# Minibinder edits against an anti-sigma factor antagonist

The target was an anti-sigma factor antagonist from Streptomycetaceae.

Target sequence: MDRGVVGTTGRDRLSVAVQQQGHCAIFTPAGELDHHTAELLREPMERSVDEGCTKLVVDCSKLEFCDSTGLNVLLGARLKAEAAGGGVHLAGLRPVVARVFEITGAEAVFTVHDTLAEALAG

Starting binder: SSEEEKRRREEREIRELLNKSKKNALRLIRDGEKSPEEIKKILEIMIEFLEEMKKFFEKSGEDYKPVIDEIDDVIEFLKELKKSLD

The two are predicted to dock like this:
Amino acid sequence: MDRGVVGTTGRDRLSVAVQQQGHCAIFTPAGELDHHTAELLREPMERSVDEGCTKLVVDCSKLEFCDSTGLNVLLGARLKAEAAGGGVHLAGLRPVVARVFEITGAEAVFTVHDTLAEALAG
Amino acid sequence: SSEEEKRRREEREIRELLNKSKKNALRLIRDGEKSPEEIKKILEIMIEFLEEMKKFFEKSGEDYKPVIDEIDDVIEFLKELKKSLD
């Protein structure tokens, strides 16, 4: 158990890699997205929209858990990106997380791709 | 205007989400495959998601009142379903 390590709340349960590829910002959350870790994804996504990125892509292939707060981070980012003329694409949802999207009906409000390559092309 | 068209599209998408939430909640109970405790946890996820979504739209202005009311209706529906499992 890794306690007392320097950093913000939730560091051990979620990491988010961010990279720019053309007009796209790509976010790769790894671990658990919940109310403790939500800001680790929310803040960089919102910042990218504020900085003018027109397409946000979330590579969910390493996302192991997502609760209602996590769904709302993604929804808020989508709505913010679309208000700025862009959009959000999700890729590679694992079955456990995909089930949360399905049960809540959240897939009705997201563009979901099987692979990152498809999300980048789309 | 394009702002009104965007808002109308968002409202249609949210309405579709709300309809799916209600259908899925009813299926959970009808299918009988999960315990009442498991169903209540799933309903809690649905309710929390909708409550946070409502707060988002409340900050977006009065033009979203109809969507907020629809979200509230489904939150109430889900809360009543959850209560029925007690």
């Amino acid at each position: 158990m890794d306690r007392g390590v320097v950093g913000t709340t939730g560091r051990d349960r979620l990491s988010v890699a961010v990279q720019q590829q053309g007009h796209c910002a790509i976010f790769t959350p790894a671990g658990e997205l919940d109310h403790h870790t939500a800001e680790l994804l929310r803040e960089p996504m919102e910042r990218s929209v504020d900085e003018g990125c027109t397409k946000l892509v979330v590579d969910c292939s390493k996302l192991e858990f997502c609760d209602s707060t996590g769904l709302n981070v993604l929804l808020g980012a989508r709505l913010k990106a679309e208000a700025a003329g862009g959009g959000v694409h999700l890729a590679g949802l694992r079955p456990v997380v995909a089930r949360v999207f399905e049960i809540t009906g959240a897939e009705a409000v997201f563009t979901v791709h099987d692979t990152l390559a498809e999300a980048l092309a789309g | 205007s394009s702002e009104e068209e965007k808002r109308r599209r968002e409202e249609r998408e949210i309405r579709e989400l709300l309809n799916k939430s209600k259908k899925n909640a009813l299926r959970l109970i009808r299918d009988g495959e999960k315990s009442p405790e498991e169903i209540k946890k799933i309903l809690e996820i649905m309710i929390e998601f909708l409550e946070e979504m409502k707060k988002f739209f409340e900050k977006s202005g009065e033009d979203y009142k109809p969507v907020i009311d629809e979200i509230d209706d489904v939150i109430e529906f889900l809360k009543e379903l959850k209560k029925s499992l007690d």

All structures and binding effects described here were predicted by computation, not measured.

Variant 1. Here the binder edit Phe49Gln sharply lowered predicted binding. Phe49, on the binder's second helix, had rested against target Ser68, Leu71, Asn72, Leu75, Thr104 and Ala106. With glutamine, the complex could not be modelled reliably, probably because a polar amide suited this largely hydrophobic patch poorly.

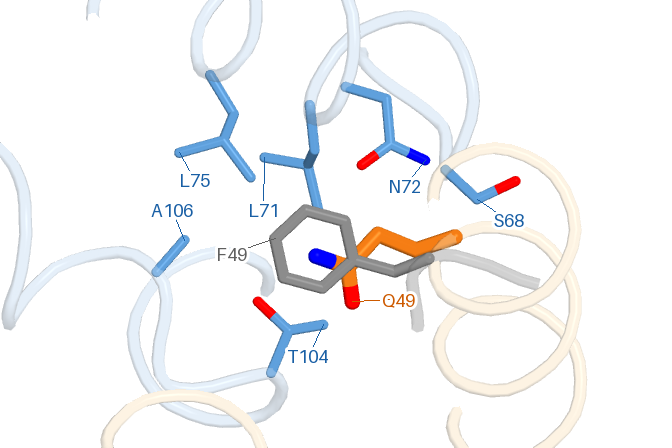
Phe49Gln, with the old side chain in gray, the new one in orange, and target Ser68, Leu71, Asn72, Leu75, Thr104 and Ala106 in blue. Dashes in these pictures mark polar contacts in a single prediction; the text counts only contacts that most of the models share.

Variant 2. With Glu16His, predicted binding came out weaker than for the working design, still the starting sequence. Glu16, on the binder's first helix, had lain against target Ala108. The variant's placement on the target was uncertain, so its contacts offered no explanation.

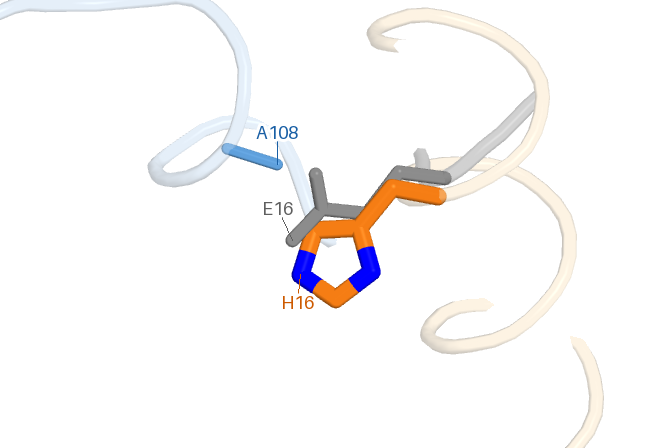
Glu16His beside target Ala108.

Variant 3. Under Ser21Gln and Ile45Gln together, modelled binding was far worse. Binder Ser21 had hydrogen-bonded to the backbone of target Thr104, while binder Ile45 had only grazed target Ser68 and Thr104. No dependable bound arrangement emerged, and the loss could not be assigned to either edit.

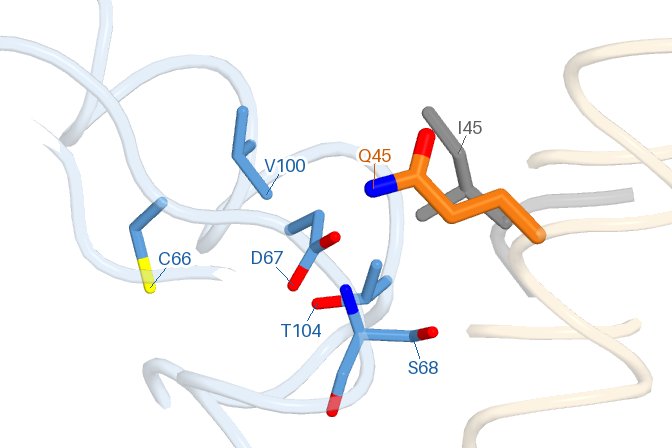
Ile45Gln with target Cys66, Asp67, Ser68, Val100 and Thr104.

Variant 4. Here Glu13Lys greatly raised predicted binding, and it entered the working design. The edit replaced a first-helix salt bridge to target Arg78 with a pairing of like charges, which alone would be unfavorable. However, binder Glu10 took over the bridge, binder Arg9 no longer sat near Arg78, and binder Leu28 reached target Ile103. These shifts may have outweighed the costs, which included the lost links from binder Arg9 to target Glu82 and from binder Ser21 to target Thr104.

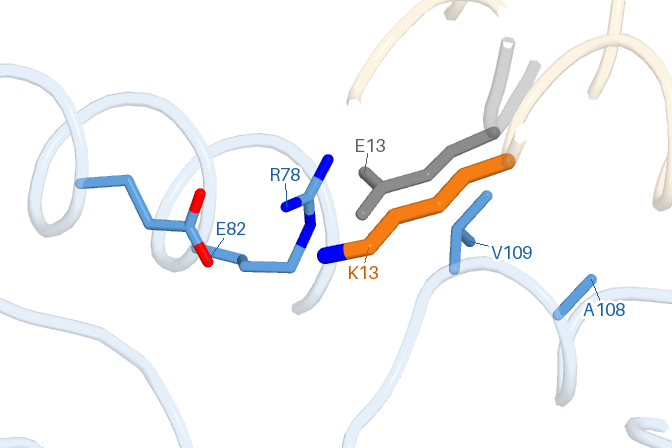
Glu13Lys with target Arg78, Glu82, Ala108 and Val109.

Variant 5. With Phe57Ile, computed binding came out weaker than for the working design. The ring, on the second helix, had leaned on target Leu79, whereas isoleucine found no lasting contact. Although hydrophobic, the shorter, branched side chain apparently lacked the reach.

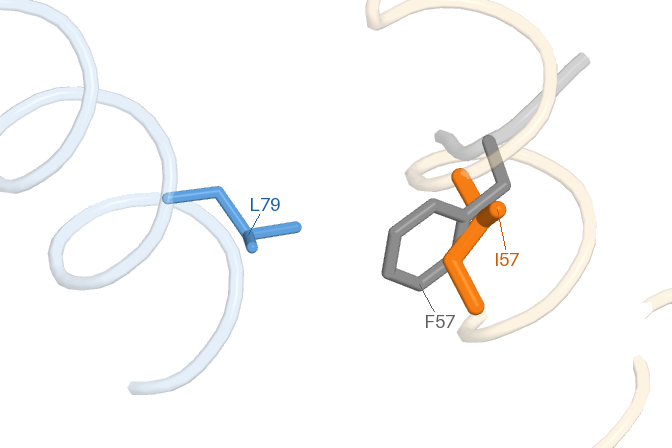
Phe57Ile beside target Leu79.

Variant 6. Under Leu28Arg, predicted binding was much worse. A nonpolar contact between the first helix and target Ile103 gave way to a positive charge near target Arg99, and binder Asn24 lost its hydrogen bond to the Ile103 backbone. Repulsion and lost packing probably both contributed.

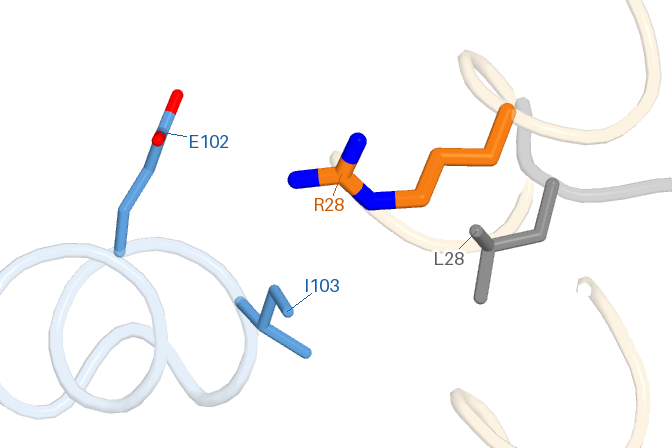
Leu28Arg with target Glu102 and Ile103.

Variant 7. Here Phe49Ala steeply lowered modelled binding. In the working design the ring had covered target Leu71, Asn72, Thr104 and Ala106, and without it the binder could not be placed with confidence. A methyl group was presumably too small to fill that space.

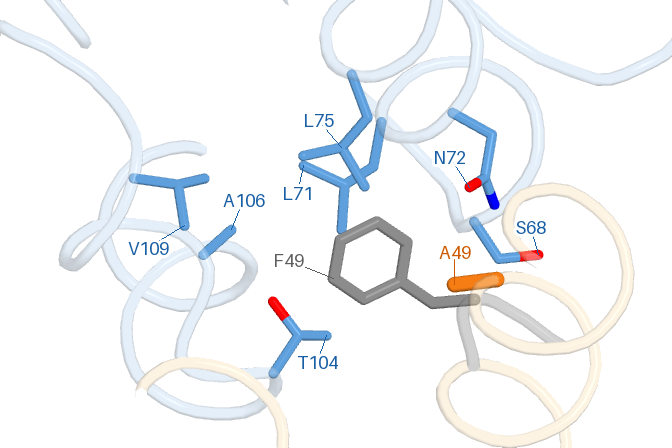
Phe49Ala among target Ser68, Leu71, Asn72, Leu75, Thr104, Ala106 and Val109.

Variant 8. With Lys20His, predicted binding came out far weaker than for the working design. The first-helix lysine had lain along target Gly105 and formed a salt bridge with target Glu107. Histidine only brushed Gly105, and binder Leu28 came away from target Ile103. The ring may have fitted poorly here, although the contacts did not show which loss mattered.

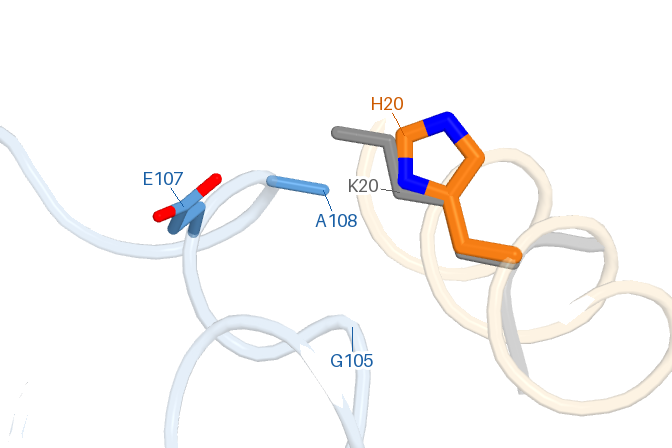
Lys20His with target Gly105, Glu107 and Ala108.

Variant 9. Under Glu52Leu, computed binding was better, and the edit was carried forward. Both side chains sat against target Asn72 from the second helix, and binder Glu48 gained packing against target Ser68. Leucine plausibly covered the same surface without the cost of drawing a charge out of water.

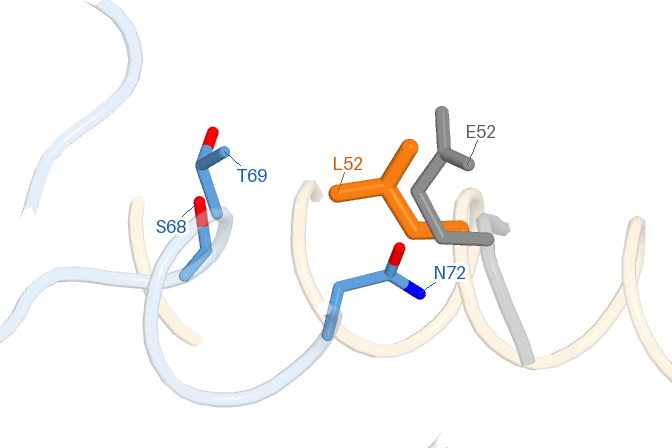
Glu52Leu with target Ser68, Thr69 and Asn72.

Variant 10. Here Met53Val lowered predicted binding. Both residues touched target Leu75 from the second helix, so the contacts did not explain the drop. Valine is shorter and less favorable in helices, and either trait may have mattered.

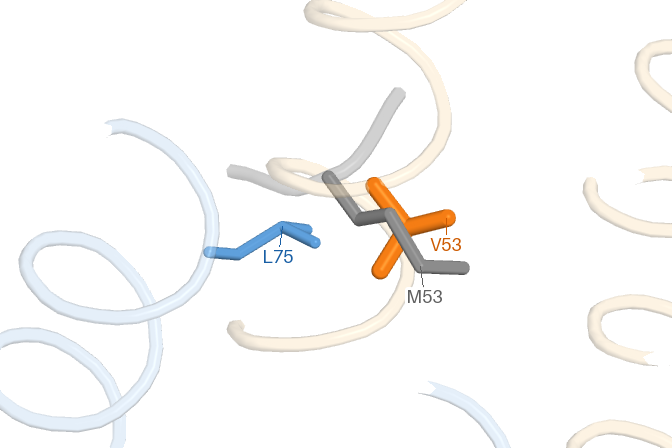
Met53Val beside target Leu75.

Variant 11. With Phe49Leu, modelled binding came out weaker than for the working design. Leucine kept the ring's contacts with target Leu71 and Leu75 but lost those with Ser68 and Ala106, and neighboring binder residues rearranged their packing. A medium-sized hydrophobic side chain seemed to replace the ring only in part.

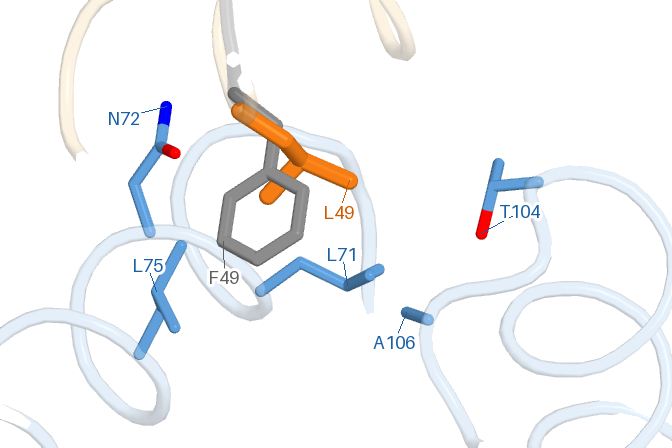
Phe49Leu, with the old binder laid onto the new pose, near target Leu71, Asn72, Leu75, Thr104 and Ala106.

Variant 12. Under Phe56Leu, predicted binding was better, and the edit joined the working design. From the second helix, leucine retained the contacts with target Asn72, Gly76 and Leu79 and added target Leu75. It probably nestled against this target helix more easily than the flat ring had.

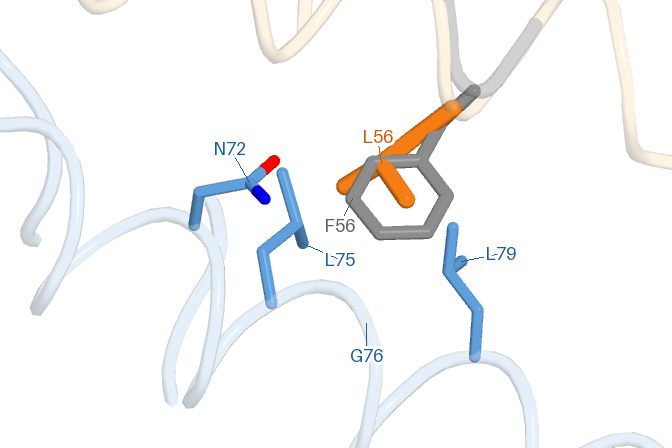
Phe56Leu with target Asn72, Leu75, Gly76 and Leu79.

Variant 13. Here Phe57Gln greatly lowered computed binding. The contact with target Leu79 disappeared, binder Leu17 left target Ala106, and binder Lys34 came near the like-charged target Arg99. As with isoleucine, losing the ring appeared costly, and glutamine's polarity may have added to the penalty.

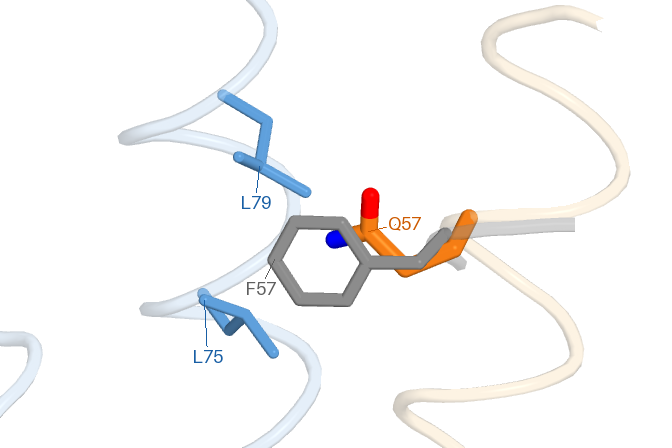
Phe57Gln with target Leu75 and Leu79.

Variant 14. With Ile45Leu and Phe57Tyr together, predicted binding came out stronger than for the working design, and both were kept. On the second helix, Ile45 had skimmed target Ser68 and Thr104, whereas Leu45 settled against target Val100. Tyrosine preserved the aromatic contact with target Leu79. The new hydrophobic packing may have helped, but neither edit was tested alone.

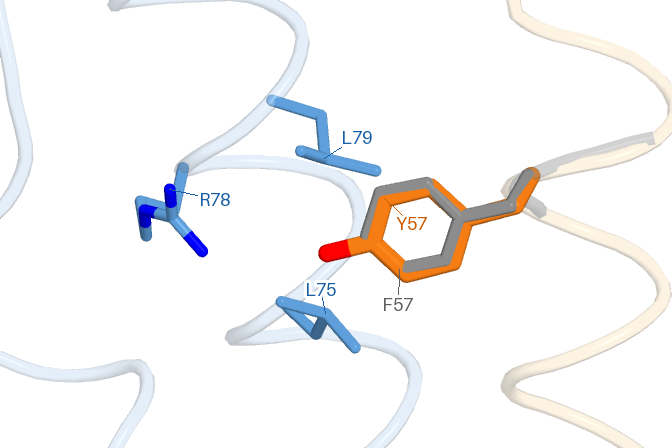
Phe57Tyr with target Leu75, Arg78 and Leu79.

Variant 15. Under Lys20Thr, modelled binding was essentially unaffected, and the working design kept lysine. Threonine stayed against target Gly105 without the salt bridge to target Glu107, while binder Leu45 and Met46 gained packing. The bridge thus looked dispensable here, suggesting that its loss was not the whole explanation for the histidine result.

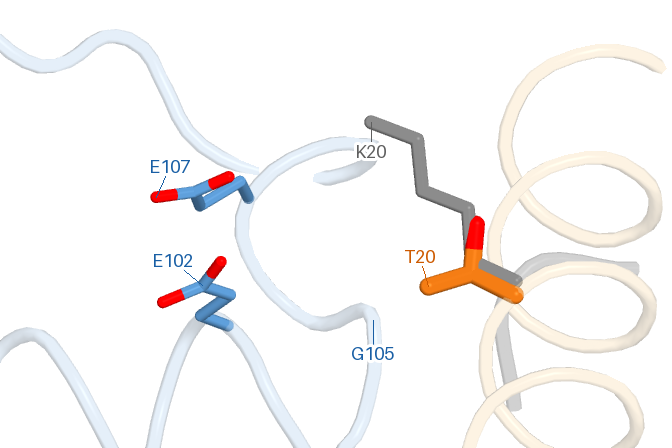
Lys20Thr with target Glu102, Gly105 and Glu107.

Variant 16. Here Lys6Glu kept predicted binding about steady, and it was not adopted. By this stage neither residue, early in the first helix, made a persistent target contact, which probably explained why reversing the charge mattered so little.

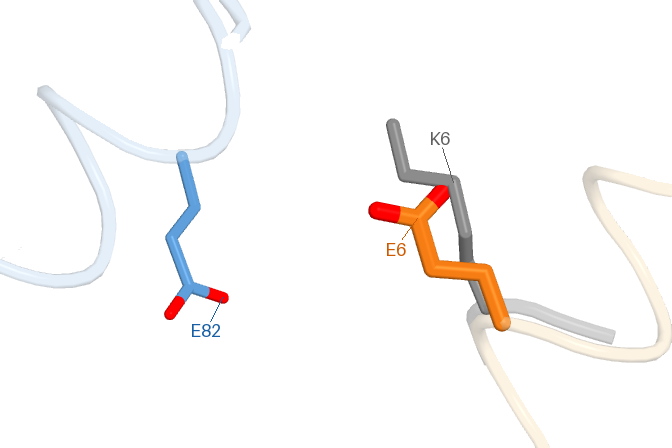
Lys6Glu with target Glu82.

Variant 17. With Lys13Leu and Glu48Ser, computed binding came out about equal to the working design, which stayed unchanged. Leucine only lightly touched target Arg78, Ala108 and Val109, and binder Arg9 returned near Arg78. Serine kept the glutamate's hydrogen bond to target Ser68. Unless the edits offset each other, the earlier gain at position 13 likely owed more to removing glutamate than to adding lysine.

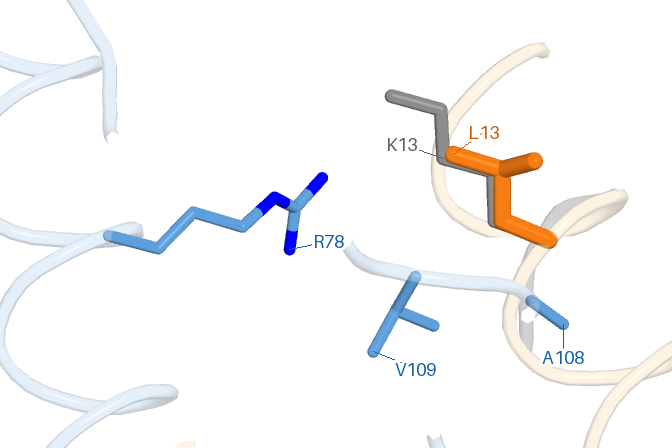
Lys13Leu with target Arg78, Ala108 and Val109.

The best design overall carried Glu13Lys, Ile45Leu, Glu52Leu, Phe56Leu and Phe57Tyr. It was predicted to bind far better than the start, with a confidently modelled interface.

Final binder: SSEEEKRRREERKIRELLNKSKKNALRLIRDGEKSPEEIKKILELMIEFLELMKKLYEKSGEDYKPVIDEIDDVIEFLKELKKSLD

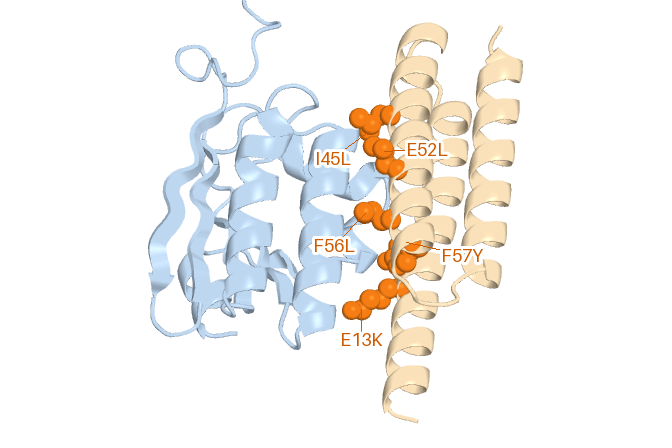
The final complex, with the target in pale blue, the binder in pale orange, and side chains that differ from the start as orange spheres.

The predictions favored a hydrophobic second-helix face against target Leu71, Asn72, Leu75 and Leu79. On the binder, that meant phenylalanine at 49, leucine at 52 and 56, methionine over valine at 53, and an aromatic ring at 57. Leucine at 45 reached target Val100 but was tested only alongside Tyr57. On the first helix, the favored design set Leu28 against target Ile103 and Glu16 against target Ala108, with lysine or threonine acceptable at 20 and lysine, or possibly leucine, preferred to glutamate at 13. Binder Leu17 and Asn24 also supported the modelled interface but were never edited. The predictions argued against smaller or polar aliphatic replacements for the rings at binder positions 49 and 57, histidine at 16 or 20, paired glutamines at 21 and 45, and arginine at 28, near target Arg99.